# Side-chain preferences of an antibody Fv against a red algal thiamine biosynthesis protein

The surface that the antibody covered on its target, a thiamine biosynthesis protein from Rhodophyta, combined hydrophobic strand residues, the end of a helix and an adjoining acidic loop.

Target sequence: MSIETNPITEKITVLVNGEPFICISGISLASLLNYLDFDFRHIVVEYNSEIIKRDKLSSVYIKQNDVVEIVTIVGGG

Starting Fv: VH: QVQLQESGPGLVKPSQTLSLTCSFSGFSLSDLLHRAGWIRQPSGKGLEWLAHINASDRKRYNPSLKSRLTISKDTSKNQVSLKITSVTAADTAVYFCARISVLRSKYDSWGQGTLVTVSS VL: DIQMTQSTSSLSASVGDRVTITCRASQSIGFYLNWYQQKPGKAVKLLIYWASNLQSGVPSRFSGSGSGTDYTLTISSLQQEDFATYFCQQSNVRPSTFGQGTKLEIK

Here is the predicted structure of the unmutated complex.
């Protein structure tokens, strides 16, 4: 536990709808979705193959190589 | 090939409303991982972000201009529009539409721009 | 809002020169810095994203570096088509903001 983090060691890669996204380690799924500016009322989030209810998004923390699938509830045109 | 084309009035009188339209091809406004936005550039000056809209109709505006801006989209026509109310000479600029990659936070495709002049 | 400053508004250079354009953020933005090329009457072109990643289709003579608050765009051997205005843009904090631009002119 003596190794301190630096900018490079804090970066993680997450797949979002099949595309790589680089972000800082230790953020919640809710924080990721807010950063990407998604409206939680209009999406369903699948995290590592499990649907995460809206009120639990802030309790899920993202790790290296996690898979996030975002699907709209209201279809677009 | 994603292509964007701005359409605007060219000339607008002070105090009137400026309306702009951007038509997209090769890209759907329903794509969750992209946004459409507007940027302007007054003559000899830098770029100023105005607004963007995503597939779920979430809208964001430049705070200094927010009270005068309205962005909207028509998914069936694959068009995005911007209105600026109560225009003055300070609103004279080249207006660009652009596509924003959400995951990369970058403006990956731009239109050629349309000049709008506010003059009596 | 994060202010992006390009201290040099105009820079003169010759074909073949190595050119460096700088950009400074008013607070740390990490690697969330993009570079764009603008020519009159043409669509703006993305060159570099996330400080150092070359956009597809952009010549390898372009490179970016920096972190924190200080960033550079480098053109290793200037070509005639590179005379343009270059803008930086931070994407760390909304609203995303642009530098004022650096016009690269033929000497």

Numbering runs sequentially along each chain, and antibody residues are marked heavy or light. At the start, heavy L32 lay against target F38, I70, V71 and T72, while CDR-H3 met the strand around target F21 and the helical L36. Light F31 and W50 covered target I22, and arginines from both chains surrounded target D37.

All structures and effects on binding described here are predictions, presumably reasonable but never measured.

## 1. Light Y32D

The light Y32D substitution improved the modelled interface and became the running best. The CDR-L1 tyrosine had only grazed target I22 and Y35, and the aspartate made no lasting contact. The pose shifted, however: heavy R104 settled against target F21 and moved its hydrogen bond from the backbone of target P20 to that of I22. Heavy L33 reached target E19, while heavy R35 and L103 gave up contacts. The benefit was therefore probably indirect.

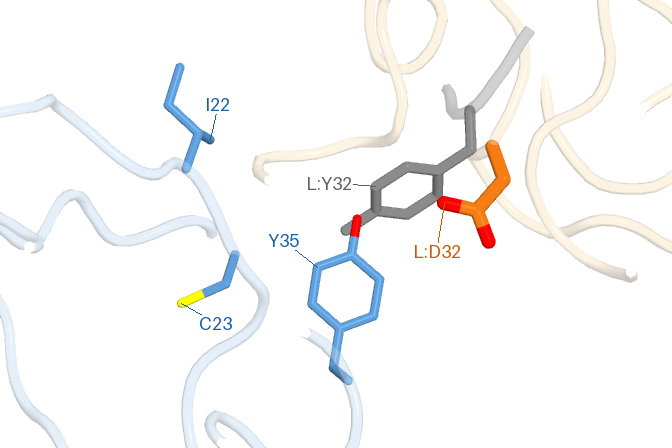
Light Y32D, with the old side chain in gray, the new one in orange and target I22, C23 and Y35 in blue. Each close-up shows one of several predicted models, with close polar atoms joined by dashes; the text counts only contacts that most of the models share.

## 2. Heavy L32S/light W50F

With heavy L32S/light W50F, the modelled interface deteriorated, and the pair was discarded. Serine kept target F38 but lost I70, V71 and T72. Phenylalanine kept target K11 and I22 but lost C23 and I24. Both substitutions reduced nonpolar packing, so either could have been responsible.

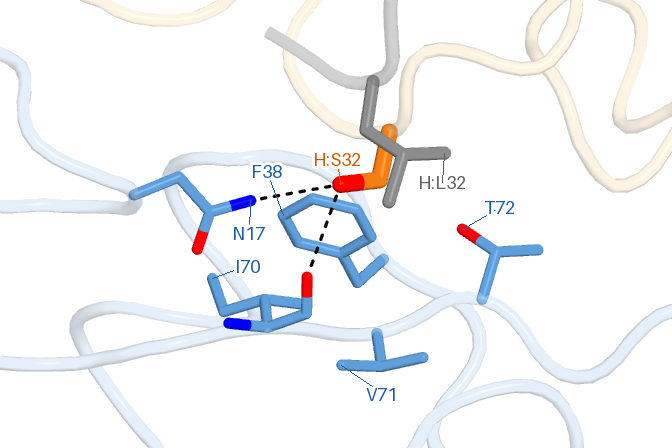
Heavy L32S beside target F38, I70, V71 and T72.

## 3. Heavy L32A/light W50M

Heavy L32A/light W50M also caused the modelled interface to deteriorate. Alanine merely brushed the hydrophobic patch that leucine had covered, and methionine retained only target I22 among the tryptophan's partners. Hydrophobic bulk appeared to matter at one or both sites, and both original residues stayed.

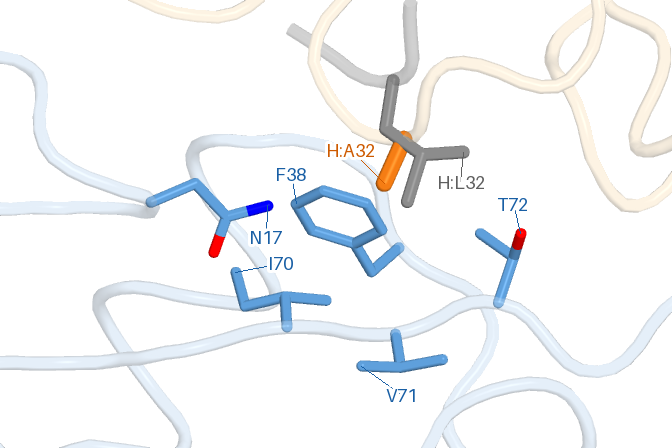
Heavy L32A beside target N17, F38, I70 and T72.

## 4. Light N53R/R94Y

The modelled interface deteriorated under light N53R/R94Y. In the running best, light N53 had rested on target I22, and light R94 had lain at the edge of target D37. The variant could not be placed reliably, so its contacts were unknown. Removing a positive charge near the acidic loop was one possible cause.

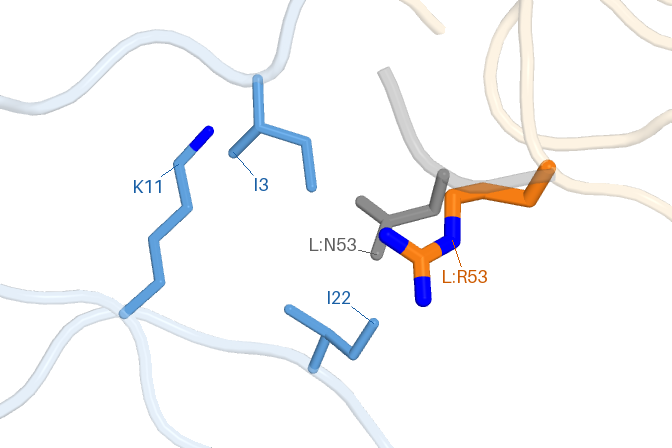
Light N53R with target I3, K11 and I22.

## 5. Heavy R104V/light Y49L

After heavy R104V/light Y49L, the modelled interface deteriorated sharply, and no dependable pose emerged. Heavy R104 had packed against target F21 and Y35, hydrogen bonded to the backbone of I22, and used its own backbone to bond to Y35. Valine lacks that reach and polar tip. Light Y49 had touched target I22, though, so its replacement may have contributed.

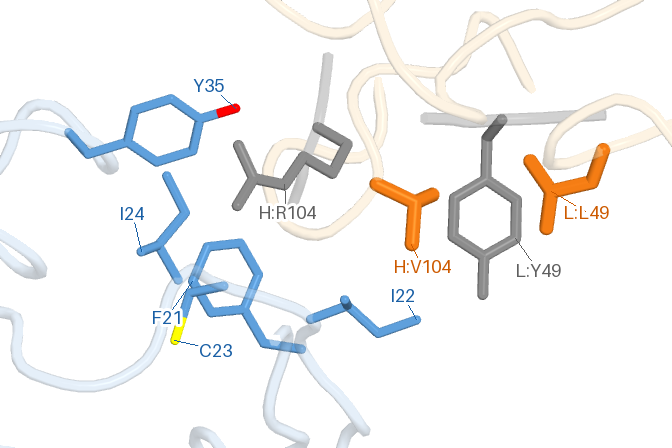
Heavy R104V/light Y49L with target F21, I22 and Y35.

## 6. Heavy L103K/light R94H

Combining heavy L103K/light R94H made the modelled interface deteriorate severely and left the pose uncertain. Heavy L103 had lain on target E19 and F21. Lysine might have paired with the glutamate but probably suited the aromatic ring poorly, while histidine largely removed a charge near target D37. The two effects could not be separated.

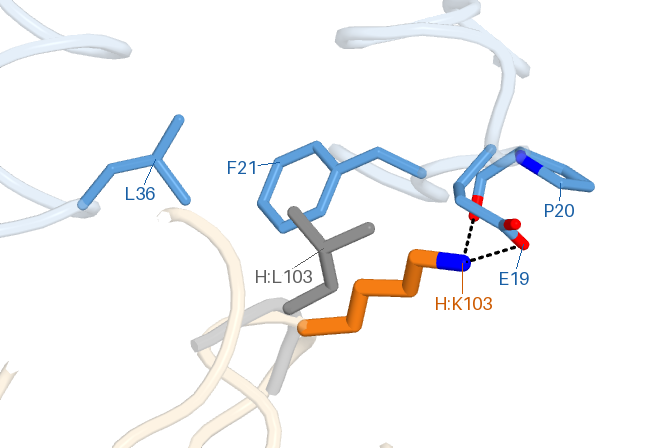
Heavy L103K with target E19, P20, F21 and L36.

## 7. Light N92F

Light N92F left the modelled interface essentially unchanged and was not adopted in this trial. Neither asparagine nor phenylalanine engaged the target consistently from this CDR-L3 position.

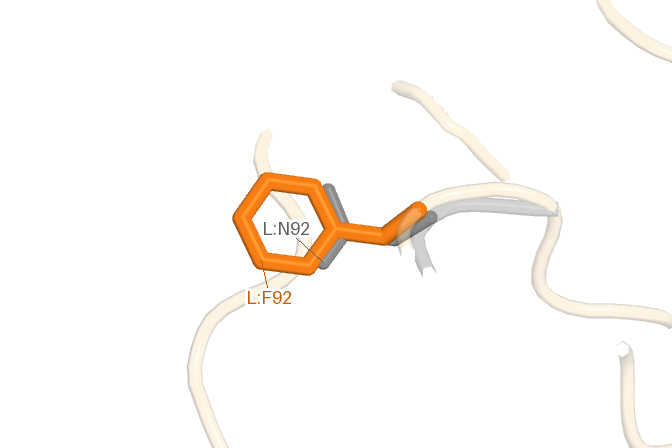
Light N92F, with no target residue near enough to draw.

## 8. Heavy R104E

On introducing heavy R104E, the modelled interface deteriorated greatly, and the Fv had no trustworthy placement. This single substitution showed the importance of the CDR-H3 arginine directly. Glutamate cannot donate the side-chain hydrogen bond to the backbone of target I22, and being shorter, it presumably covered target F21 and Y35 less well.

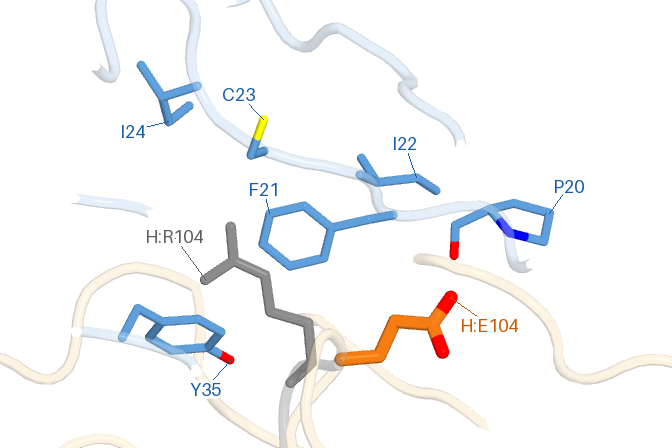
Heavy R104E laid onto the earlier design's pose, with target F21, I22 and Y35.

## 9. Heavy L103V

Heavy L103V made the modelled interface deteriorate, so leucine was retained. The pose was too uncertain to assign new contacts. Valine is hydrophobic but shorter and branched nearer the backbone, which suggested that packing on target E19 and F21 depended on shape as well as nonpolar character.

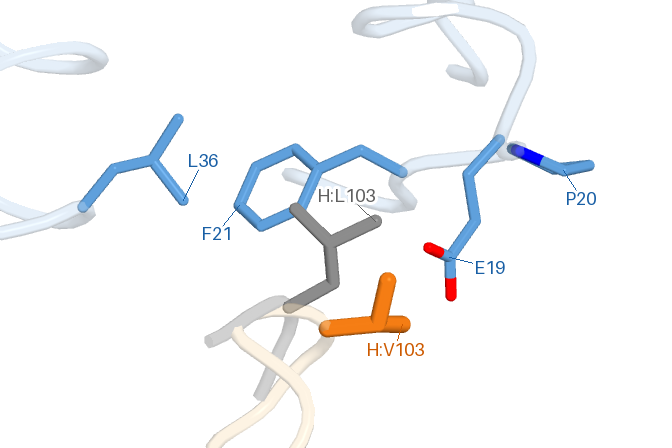
Heavy L103V with target E19, P20, F21 and L36.

## 10. Heavy H34R

The modelled interface improved with heavy H34R, which joined the running best. The CDR-H1 histidine had had no stable partner on the target, whereas arginine formed a salt bridge with target E19. Its length and dependable positive charge apparently recruited this strand carboxylate without disturbing other contacts.

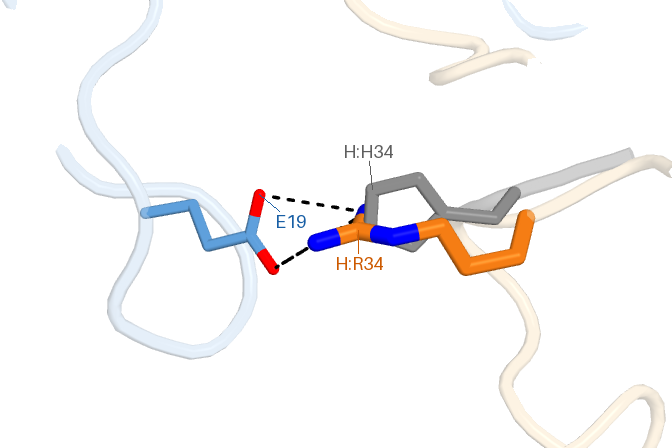
Heavy H34R and target E19.

## 11. Heavy R58K

With heavy R58K, the modelled interface held about steady, and arginine stayed. Lysine preserved the salt bridge with target D37 but lost the packing and the hydrogen bond to that residue's backbone. Charge thus seemed to be the main contribution of this CDR-H2 position.

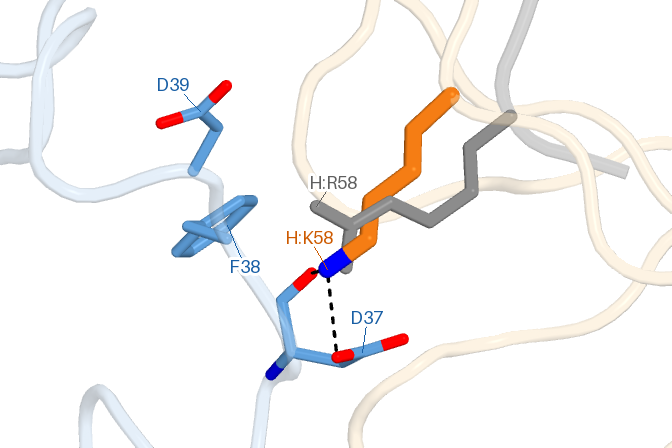
Heavy R58K beside target D37, F38 and D39.

## 12. Heavy S56Q

Heavy S56Q improved the modelled interface and was carried forward. Serine had made no persistent contact, but glutamine lay against target F38 and D39 and hydrogen bonded to the D39 backbone. Heavy R58 also gained packing on target D39. The longer amide side chain probably bridged a gap to the loop that serine could not span.

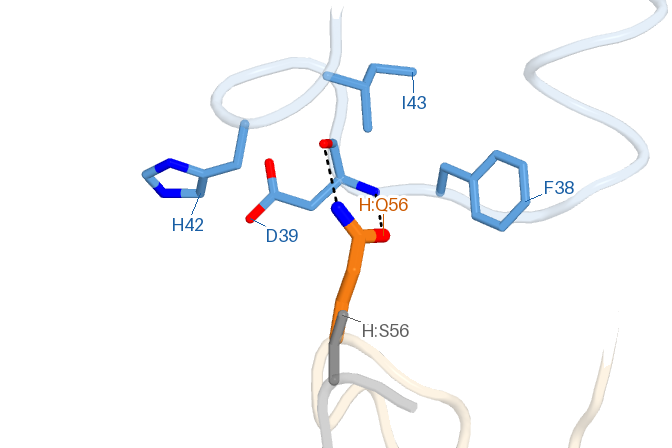
Heavy S56Q beside target F38, D39, H42 and I43.

## 13. Heavy L32Y

Following heavy L32Y, the modelled interface deteriorated markedly. Tyrosine kept target F38 and gained packing and a hydrogen bond with T72, but lost I70 and V71. Heavy Q56 also lost its contact with target F38. Together with the paired serine and alanine trials, this suggested that the patch preferred a medium-sized aliphatic side chain.

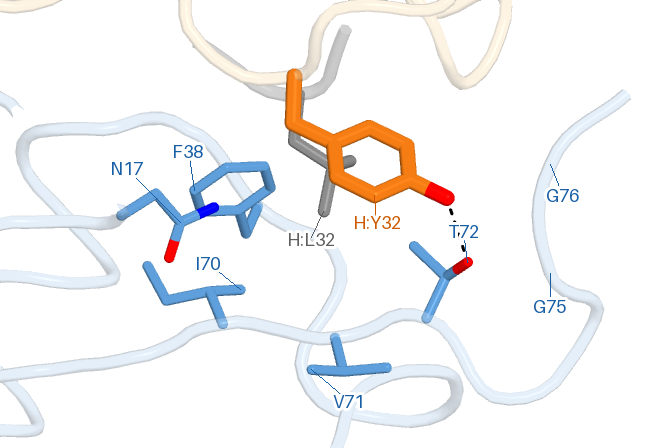
Heavy L32Y with target F38, I70, V71 and T72.

## 14. Heavy Q56F

The modelled interface deteriorated with heavy Q56F, and glutamine remained. Phenylalanine spread over target F38, H42, I43 and T72 but gave up D39 and its backbone hydrogen bond. Heavy R58 also left target D39, and light R94 lost a salt bridge to target D37. Broader packing apparently did not repay these losses along the acidic loop.

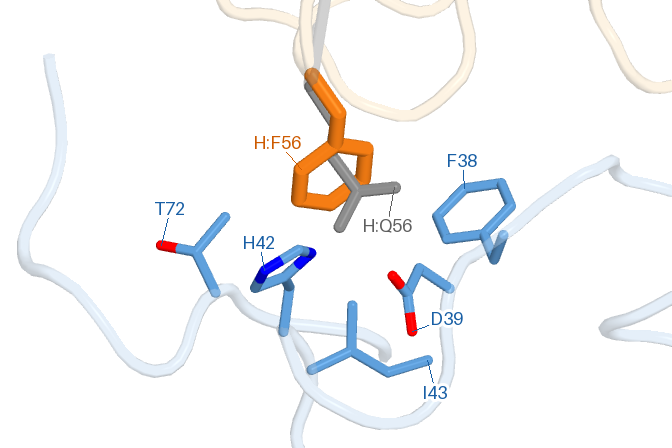
Heavy Q56F with target F38, D39, H42, I43 and T72.

## 15. Heavy D57G/light N92F

Under heavy D57G/light N92F, the modelled interface improved, and both substitutions entered the running best. Neither position held a steady target contact before or after. Heavy R58 moved its hydrogen bond from the backbone of target D37 to that of F38 and stopped packing on D39. Because light N92F alone had been neutral, the glycine was the likelier contributor, perhaps by loosening CDR-H2 or removing negative charge near the acidic loop. A joint effect remained possible.

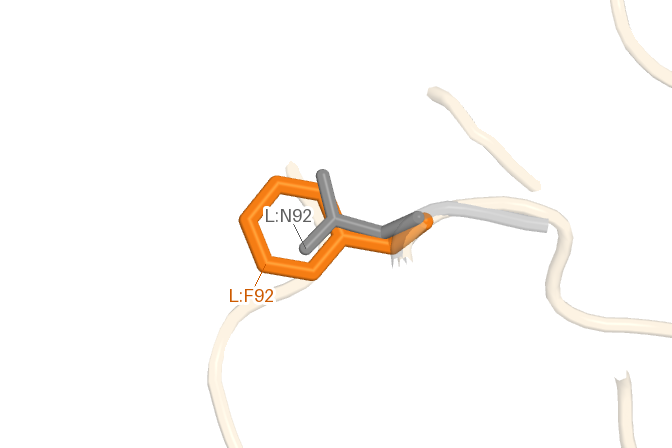
Light N92F, with no target residue close enough to appear.

## 16. Light D32R

Light D32R caused the modelled interface to deteriorate steeply, so aspartate was kept. Neither side chain contacted the target steadily. Heavy R104 nevertheless lost its backbone hydrogen bond to target Y35, and light W50 lost target K11 and C23, although heavy L103 gained target V16 and L36. Since aspartate had also outperformed tyrosine, small size or negative charge here may have helped position the surrounding loops.

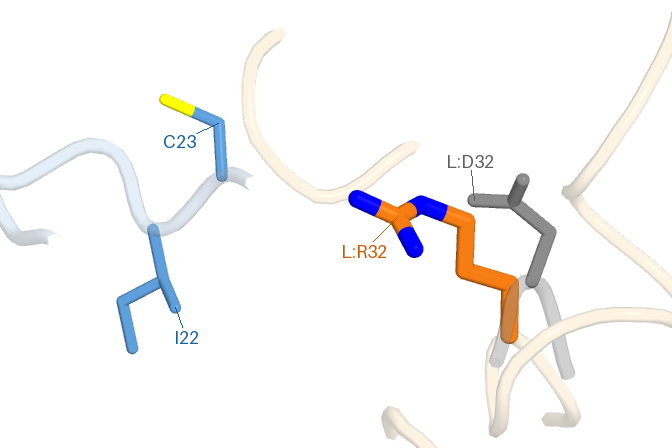
Light D32R with target I22 and C23.

## 17. Light N53R

The modelled interface was much the same with light N53R, and the running best stood. Arginine packed against target I22, which asparagine only skimmed in this design, to no evident benefit. Although the background had changed, this pointed to light R94Y as the likelier liability in trial 4.

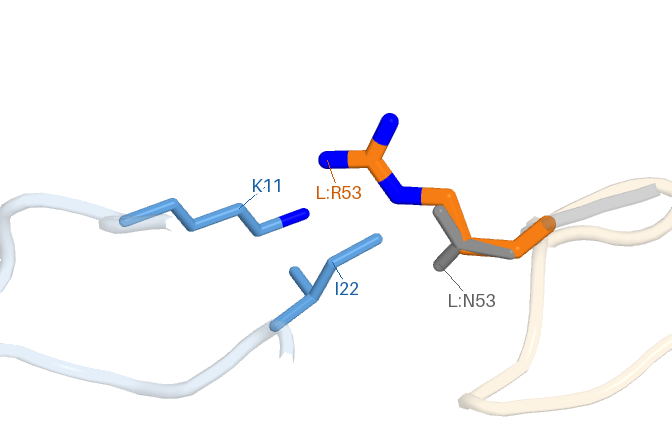
Light N53R with target K11 and I22.

## The resulting design and what the target favored

The overall best design came from trial 15 and carried heavy H34R/S56Q/D57G and light Y32D/N92F. Its modelled interface was greatly improved over the start and was predicted with confidence.

Final Fv: VH: QVQLQESGPGLVKPSQTLSLTCSFSGFSLSDLLRRAGWIRQPSGKGLEWLAHINAQGRKRYNPSLKSRLTISKDTSKNQVSLKITSVTAADTAVYFCARISVLRSKYDSWGQGTLVTVSS VL: DIQMTQSTSSLSASVGDRVTITCRASQSIGFDLNWYQQKPGKAVKLLIYWASNLQSGVPSRFSGSGSGTDYTLTISSLQQEDFATYFCQQSFVRPSTFGQGTKLEIK

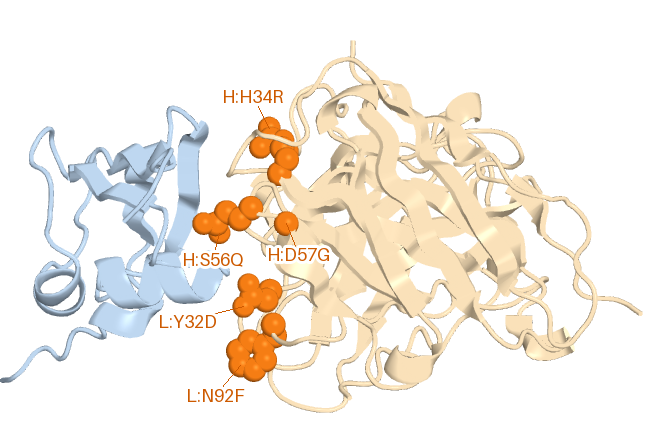
The final complex, with the target in pale blue, the binder in pale orange and side chains that differ from the start as orange spheres.

On the target's strands, the predictions favored well-fitted hydrophobic side chains: leucine at heavy 32 against target I70, V71 and the loop residue F38, leucine at heavy 103 against target F21, and probably tryptophan at light 50 across target K11, I22, C23 and I24. They strongly favored arginine at heavy 104, which combined packing on target F21 with a hydrogen bond to the I22 backbone.

At the acidic sites, they favored arginine at heavy 34 for target E19 and glutamine at heavy 56 for the backbone of target D39. Target D37 was paired with heavy R58, heavy R60 and light R94, with lysine serving about as well at heavy 58. Outside direct contact, aspartate was preferred at light 32, and probably glycine at heavy 57.

The predictions argued against shortening or charging heavy L103, reversing the charge of heavy R104, and placing tyrosine at heavy 32, phenylalanine at heavy 56 or arginine at light 32. Added contacts were no guarantee of improvement, particularly when they displaced existing packing or hydrogen bonds.